User: The target is transcription elongation factor GreA.

Target sequence: MSRGFVKEDDQEEAPIIPPRAALPAGETNYVTPNGLKELKNEEEALIEERANLDKQNDTERRRAQAVIDGKLKLLRERISTARLLKPEDQPADEVRFGALVELLQNGNKQEFQIVGVDEANVKKQKIAFVAPIAKAVTGKKVGDKVDFKLGEEIRKLEILKITY

Starting minibinder sequence: SPLSAVEQYYMFFGPEVDEELQRLIVEALSLVDNGKVEEGKAKMREIMEKYKDSPEKRGALAMVVRQFSEYFGDVKFQ

Backbone model:
């Protein structure tokens, strides 16, 4: 809105708002219990950060507030669209959202949990449900084999264990 | 056994709608996997500059930079 108005009206550069992990159009924003907790904790932290801003310059304060307000807008969209899926409500014998999956890949074991886009963190072995490997293994059962394309290579995977 | 940066990209980040963006990211990560970290960083900066005006591409690049922050942690959008 506002811009039948001139955008240079404040002579301020628009702040860059860090993007959140992408949720593809049409996908449901599934979250685990931990993922929902982390989203709500993040909201509280941002509200507190905004309340505790201490800037001597009104322009700097408005810029800092605009960054936090932008982060809050994106975050609140994720909270408001979140759909909680609890591990105890999942089928125990198939890979679904929330599963901790163990794979065999070229003689090596790989383990990850399938989670929502905001909770995903590969370094913590948490993989978004929209990621290629998560899509490839969803619906599989222990003992199933999966051919997975890695660029030009086809990598053979086997489901070893599913835990909820 | 650890996955290479290129393997991690293909497994954990979805295919890009923009095939050129995907190719460029894989090039940068391949440089890192081959021990050419400064060349990989320079490549990533070029990619970020090329796509700085696309919100979707900025998001995809931000996620890659965050995942591989041990190599790209000082690479920022301008």
């Amino acid at each position: 809105m506002s811009r039948g108005f001139v955008k240079e009206d404040d002579q301020e550069e628009a702040p860059i708002i860090p993007p959140r992990a992408a949720l593809p159009a049409g996908e449901t924003n599934y979250v685990t219990p931990n993922g929902l907790k982390e989203l709500k904790n993040e909201e509280e932290a941002l509200i507190e950060e905004r309340a505790n801003l201490d800037k001597q310059n009104d322009t700097e304060r408005r810029r800092a507030q605009a960054v936090i307000d932008g982060k809050l807008k994106l975050l609140r969209e994720r909270i408001s669209t979140a759909r909680l899926l609890k591990p105890e409500d999942q089928p125990a014998d198939e890979v679904r959202f929330g599963a901790l999956v163990e794979l065999l890949q070229n003689g090596n074991k790989q383990e990850f949990q399938i989670v929502g886009v905001d909770e995903a963190n590969v370094k913590k072995q948490k993989i978004a449900f929209v990621a290629p490997i998560a899509k490839a293994v969803t619906g599989k059962k222990v003992g199933d084999k999966v051919d997975f394309k890695l660029g030009e290579e086809i990598r053979k995977l086997e489901i070893l264990k599913i835990t909820y | 056994s650890p996955l290479s940066a290129v393997e991690q990209y293909y497994m954990f980040f979805g295919p890009e709608v923009d095939e050129e963006l995907q190719r460029l990211i894989v090039e940068a990560l391949s440089l890192v996997d081959n021990g050419k970290v400064e060349e990989g960083k320079a490549k990533m900066r070029e990619i970020m500059e090329k796509y700085k005006d696309s919100p979707e591409k900025r998001g995809a690049l931000a996620m890659v930079v965050r995942q591989f922050s041990e190599y790209f942690g000082d690479v920022k959008f301008q």

Reply: All structures and binding effects discussed here come from computation, not measurement.

User: Binder Lys41, in helix 3, has no steady target contact. True or false: Lys41Arg is predicted to outperform the starting design, our first reference.

Reply: False, the two are predicted to tie. Arginine also makes no lasting contact, so exchanging one positive side chain for another probably goes unnoticed by the target.

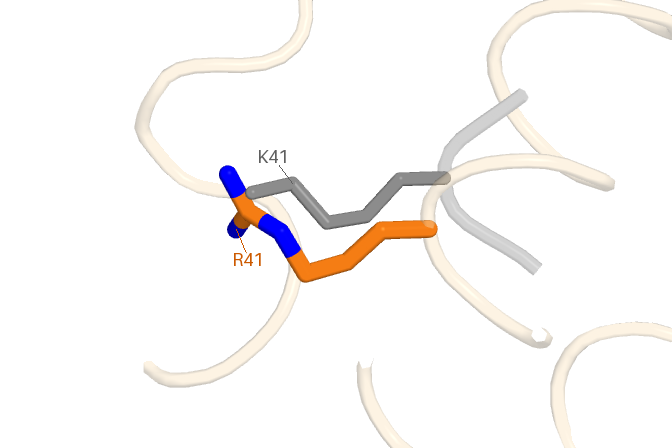
Lys41Arg is shown with the old side chain gray and the new one orange; target residues, otherwise blue, are too distant to appear. The close-ups each come from a single predicted structure, whose polar contacts are dashed; the discussion ignores those that don't recur across predictions.

User: Binder Ile25, in helix 2, also lacks a steady contact. Does Ile25Val weaken or strengthen the predicted grip?

Reply: Neither, the predicted grip is essentially unchanged, and the reference stays. Valine remains off the interface. Binder Arg66 gains a hydrogen bond to the target's Ala120 backbone, without evident benefit.

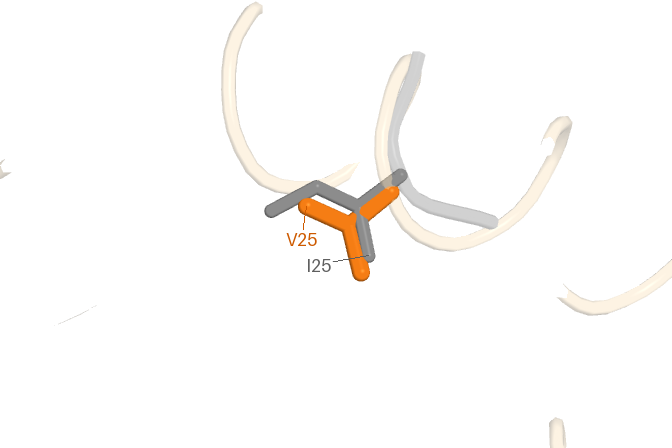
Ile25Val is shown with no target residue near enough to draw.

User: Binder Phe13, in helix 1, only grazes target Pro132. Does Phe13Val make the modelled binder less sticky?

Reply: No, it is predicted to become stickier, and this mutant becomes the reference. Valine just brushes target Ala131 and Pro132. With so little direct contact, the gain may come from removing a ring too bulky for this spot.

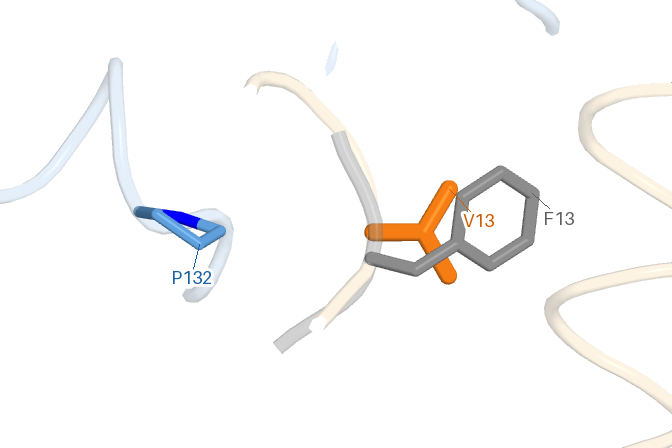
Phe13Val is shown beside target Pro132.

User: Binder Arg58, in helix 4, rests against target Pro19. True or false: Arg58Met is predicted to bind better than the reference.

Reply: False, a tie is predicted, so arginine stays. Methionine lies against the same proline, suggesting that this contact does not need a positive charge.

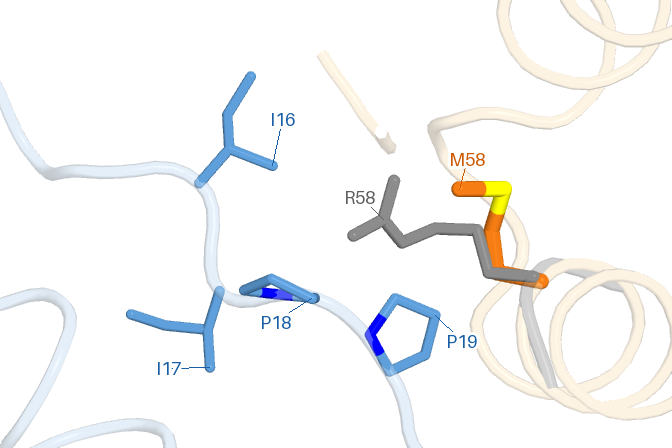
Arg58Met is shown with target Ile16, Ile17, Pro18 and Pro19.

User: Binder Glu7, in helix 1, forms a salt bridge with target Arg155 but sits near the like-charged target Glu153. Does Glu7Ile loosen or tighten the computed grip?

Reply: It loosens the computed grip greatly and is dropped. The mutant has no reliable pose, so its contacts cannot be read. Losing the salt bridge probably costs far more than relieving the repulsion returns.

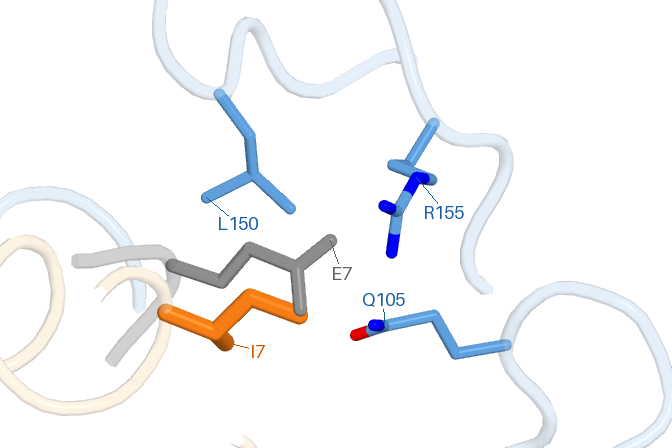
Glu7Ile is shown with target Gln105, Leu150 and Arg155.

User: Binder Gly14, in a loop, scarcely reaches target Pro132. Is Gly14Arg expected to be less sticky?

Reply: No, it is expected to be stickier, and Arg14 joins Val13 in the reference. Arginine settles against target Pro132, plausibly using its long hydrocarbon stem to cover a ring that glycine leaves exposed. Binder Gln67 also shifts its packing from target Val122 to Asn121, while binder Phe68 moves against Val122, so the benefit may be partly indirect.

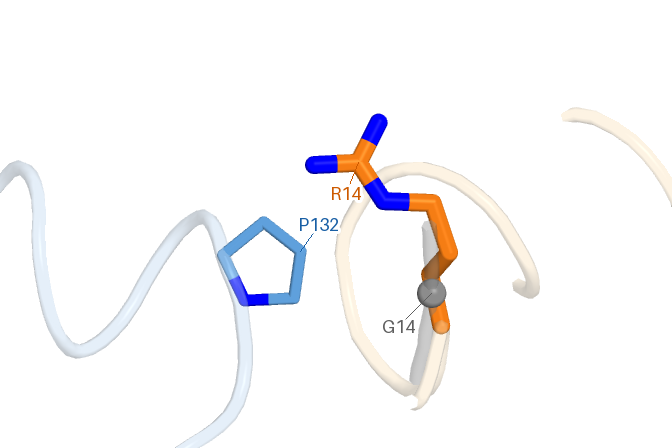
Gly14Arg is shown beside target Pro132.

User: Binder Arg66, in helix 4, lies against target Asp118 and hydrogen-bonds to its backbone. True or false: Arg66Leu is predicted to outperform the reference.

Reply: False, it is predicted to underperform, and arginine stays. Leucine has no steady contact, and its side chain cannot donate a hydrogen bond, which likely explains the loss. Binder Gln67 gains bonds to the target backbone at Ala120 and Val122, but binder Ala62 leaves target Arg20 and binder Phe68 leaves target Val122.

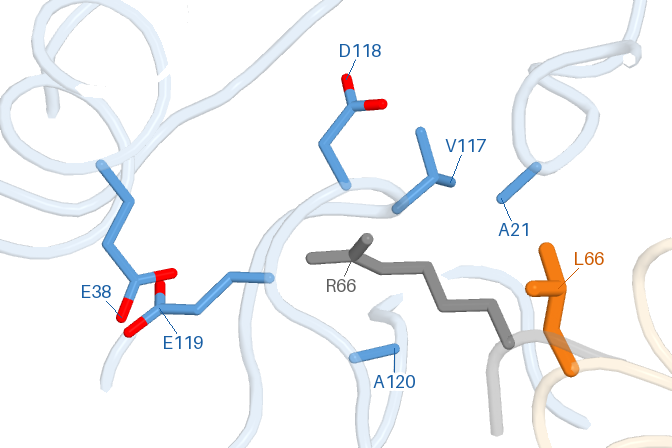
Arg66Leu is shown with nearby target residues including Val117, Asp118, Glu119 and Ala120.

User: Binder Met11, in helix 1, nestles among target Gln105, Ile133, Phe148 and Leu150, with a backbone-to-backbone hydrogen bond to Ile133. Does Met11His weaken or strengthen the predicted hold?

Reply: It weakens the predicted hold and is not kept. Histidine retains the backbone bond and most of the packing, and adds a hydrogen bond to target Gln105, but no longer packs against Ile133. A rigid, polar ring probably suits this largely hydrophobic pocket less well than flexible methionine.

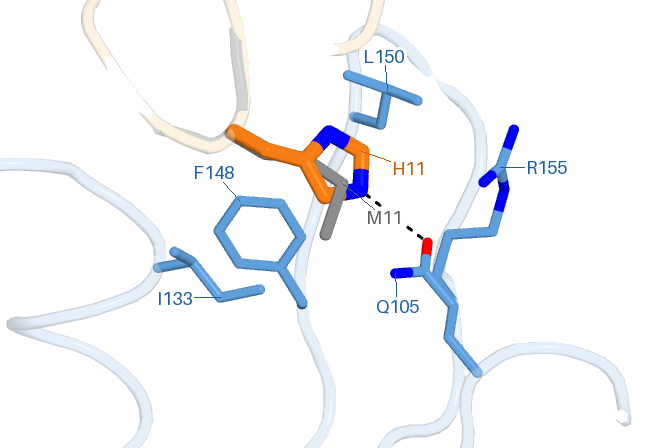
Met11His is shown with target Gln105, Ile133, Phe148, Leu150 and Arg155.

User: Gln78, at the binder's C-terminus, lightly brushes target Ile16. Does Gln78Ile make the modelled binder less sticky?

Reply: No, it is modelled as about equally sticky, so the reference stands. Isoleucine makes the same glancing contact, perhaps because a chain end is too mobile to bury it. Elsewhere, binder Arg66 gains a bond to the target's Ala120 backbone, and binder Gln67 stops packing against target Asn121.

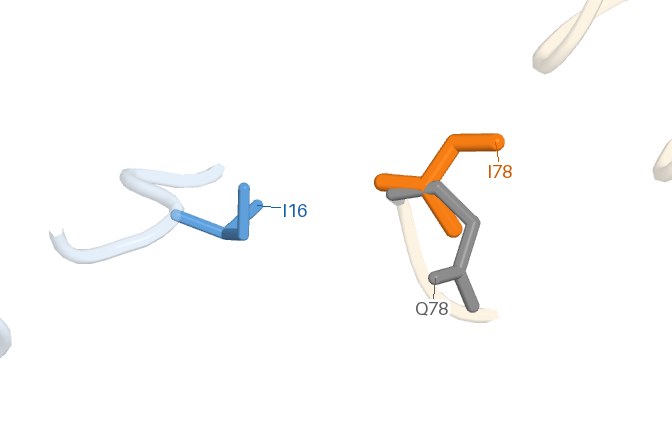
Gln78Ile is shown beside target Ile16.

User: Back to binder Met11, with its pocket contacts and backbone bond to target Ile133. True or false: Met11Gly is expected to bind better than the reference.

Reply: False, it is expected to bind less well, so methionine stays. Glycine keeps the backbone bond but empties the pocket. Binder Leu3, Gln8 and Phe12 also lose their packing with target Gln110, Val122 and Phe112, respectively. Together with the histidine mutant, this suggests that the backbone bond needs nonpolar filling beside it.

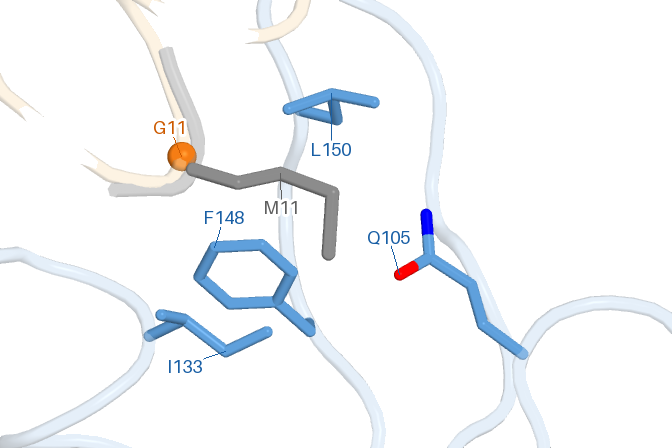
Met11Gly is shown with target Gln105, Ile133, Phe148 and Leu150.

User: Binder Val13 skims target Val122, Ala131 and Pro132. Does Val13Tyr weaken or strengthen the computed grip?

Reply: It weakens the computed grip sharply, and valine stays. Tyrosine finds no steady partner. Binder Gln8 and Arg58 lose their packing with target Val122 and Pro19, respectively, and binder Gly59 loses its backbone bond to target Ala22. Since phenylalanine also trails valine, a large ring here may disturb how both helices sit on the target.

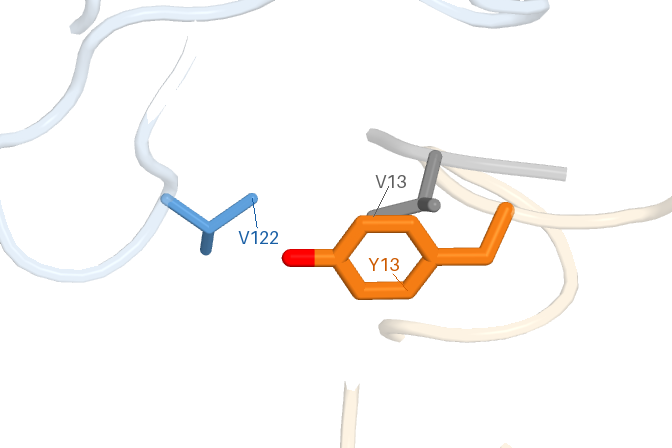
Val13Tyr is shown beside target Val122.

User: Binder Ala62, in helix 4, sits against target Pro19 and Arg20. Is Ala62Trp predicted to be less sticky?

Reply: Yes, far less sticky in the prediction, so it is dropped. Tryptophan contacts target Pro18, Pro19 and Arg20 and hydrogen-bonds to the Pro19 backbone. However, binder Arg58 comes off Pro19, and the backbone bond between binder Gly59 and target Ala22 disappears. The bulky ring likely makes its own contacts by wedging the neighbouring helix turn away.

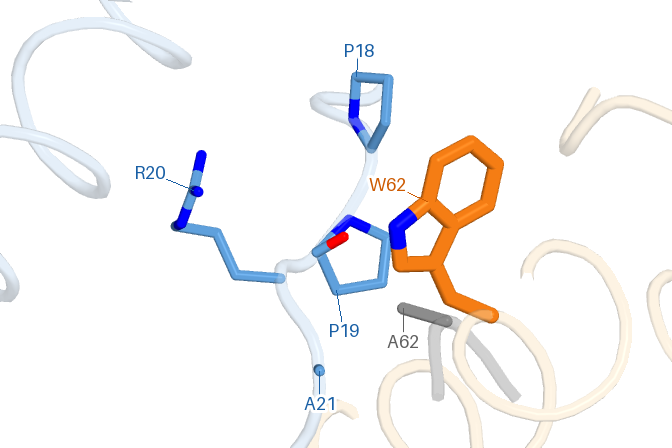
Ala62Trp is shown with target Pro18, Pro19, Arg20 and Ala21.

User: Binder Gln67, in helix 4, contacts target Ala120 and Asn121 and shares a backbone hydrogen bond with target Val122. True or false: Gln67Val is predicted to beat the reference.

Reply: False, it is predicted to fall far behind, and glutamine stays. Valine keeps the backbone bond but packs against target Val122 instead, and binder Ser69 loses its hydrogen bond to target Asn121. A short, branched, nonpolar side chain seems unable to follow this target loop as glutamine does, and may also strain the helix.

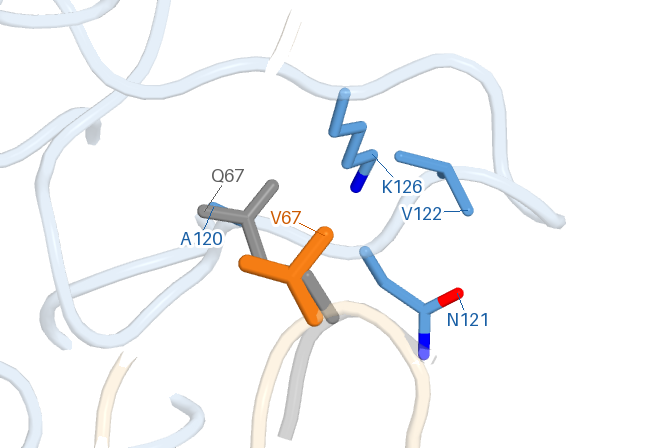
Gln67Val is shown with target Ala120, Asn121, Val122 and Lys126.

User: Binder Phe68, in the loop after helix 4, leans on target Val122. Does Phe68Leu loosen or tighten the predicted grip?

Reply: It tightens the predicted grip, and this mutant becomes the reference. Leucine still meets Val122 while its neighbours rearrange. Binder Arg66 switches its hydrogen bond from the target's Asp118 backbone to that of Pro19, binder Gln67 bonds to the target's Val117 backbone, and binder Phe77 meets target Pro18. Binder Ala62 and Gln67 give up packing with target Arg20 and Asn121, respectively. The smaller hydrophobic side chain may let this region seat better.

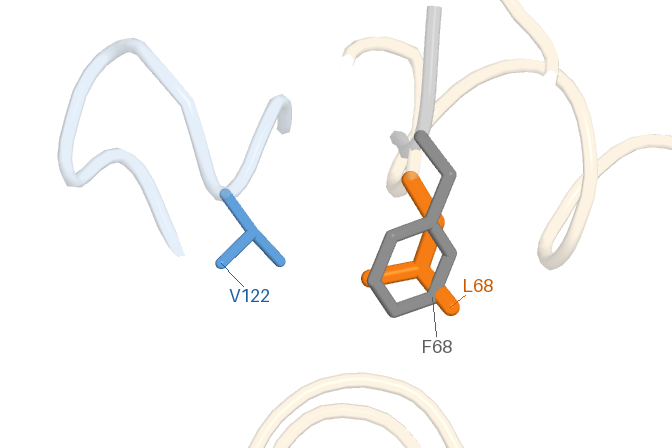
Phe68Leu is shown beside target Val122.

User: Binder Val13 still only grazes target Val122, Ala131 and Pro132. Does Val13Pro make the modelled binder less sticky?

Reply: Yes, it is modelled as much less sticky and is not kept. No trustworthy pose emerges. Proline lacks the backbone amide hydrogen that a helix uses, so it may distort helix 1 next to binder Met11 and Phe12.

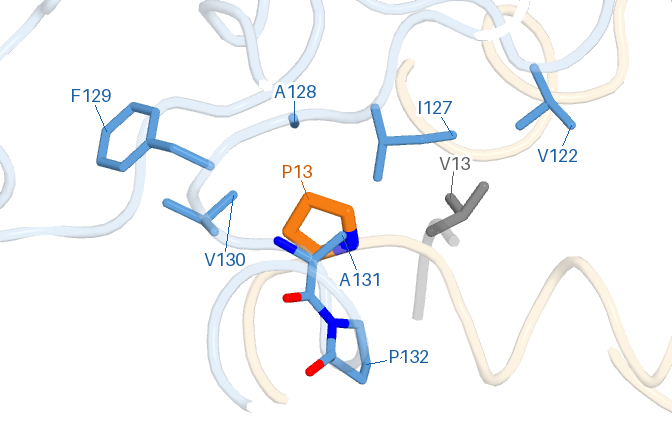
Val13Pro is laid onto the reference's pose, with target Val122 and Ile127 through Pro132 drawn.

User: Binder Phe77, in the terminal loop, lies against target Pro18 and Pro19. True or false: Phe77Trp is expected to outperform the reference.

Reply: False, they are expected to tie, so phenylalanine stays. Tryptophan covers the same prolines, and binder Ala62 regains contact with target Arg20. Either aromatic side chain appears to offer enough flat surface for the proline rings.

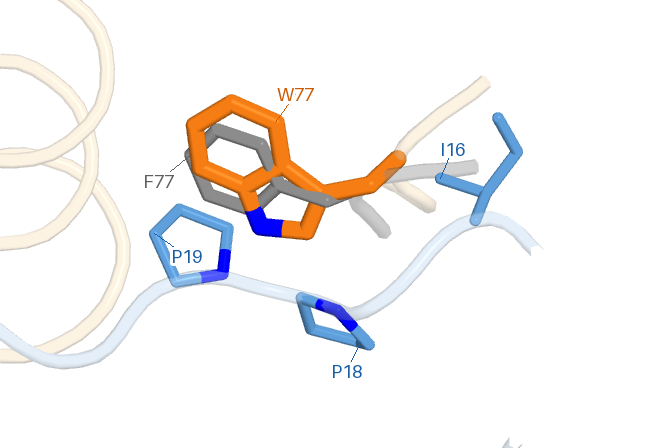
Phe77Trp is shown with target Ile16, Pro18 and Pro19.

User: Binder Arg58 now hydrogen-bonds to the target's Ile17 backbone as well as resting on target Pro19. Does Arg58Gly weaken or strengthen the computed hold?

Reply: Neither, the computed hold is essentially unchanged, and the reference stays. Glycine loses the bond and hardly reaches Pro19, while binder Ala62 picks up target Arg20. With methionine also tying earlier, this side chain probably contributes little despite its contacts.

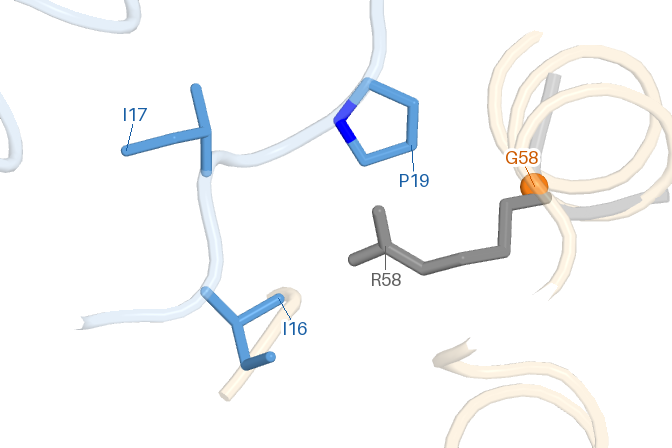
Arg58Gly is shown with target Ile16, Ile17 and Pro19.

User: Which design comes out best overall?

Reply: Phe13Val+Gly14Arg+Phe68Leu, which is predicted to bind far better than the start and has a confidently modelled interface.

Its sequence: SPLSAVEQYYMFVRPEVDEELQRLIVEALSLVDNGKVEEGKAKMREIMEKYKDSPEKRGALAMVVRQLSEYFGDVKFQ

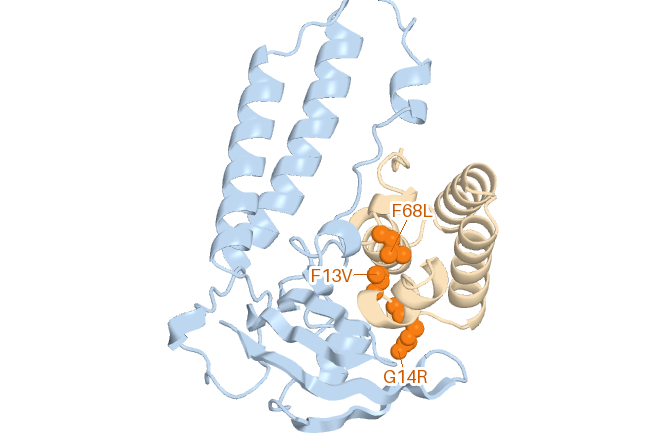
The final complex shows the target in pale blue and the binder in pale orange, with the Phe13Val+Gly14Arg+Phe68Leu side chains as orange spheres.

User: What does this target want from a binder?

Reply: Along binder helix 1, the predictions favor an acidic residue at 7 facing target Arg155 and a flexible hydrophobic one at 11 among target Ile133, Phe148 and Leu150. Binder Tyr10 and Phe12 add packing, though neither is varied here. Compact valine suits position 13, and arginine just after it can lie against target Pro132.

Around binder helix 4, they favor a small residue at 62 against target Pro19, long hydrogen-bonding side chains at 66 and 67 that reach the target's backbone, and leucine over phenylalanine at 68 against target Val122. Binder positions 25, 41, 58, 77 and 78 tolerate the substitutions tried, without gain.

The predictions argue against removing the binder's salt bridge at 7, leaving the pocket at 11 empty or polar, placing aromatic rings or proline at 13, crowding 62, and putting shorter nonpolar side chains at 66 or 67.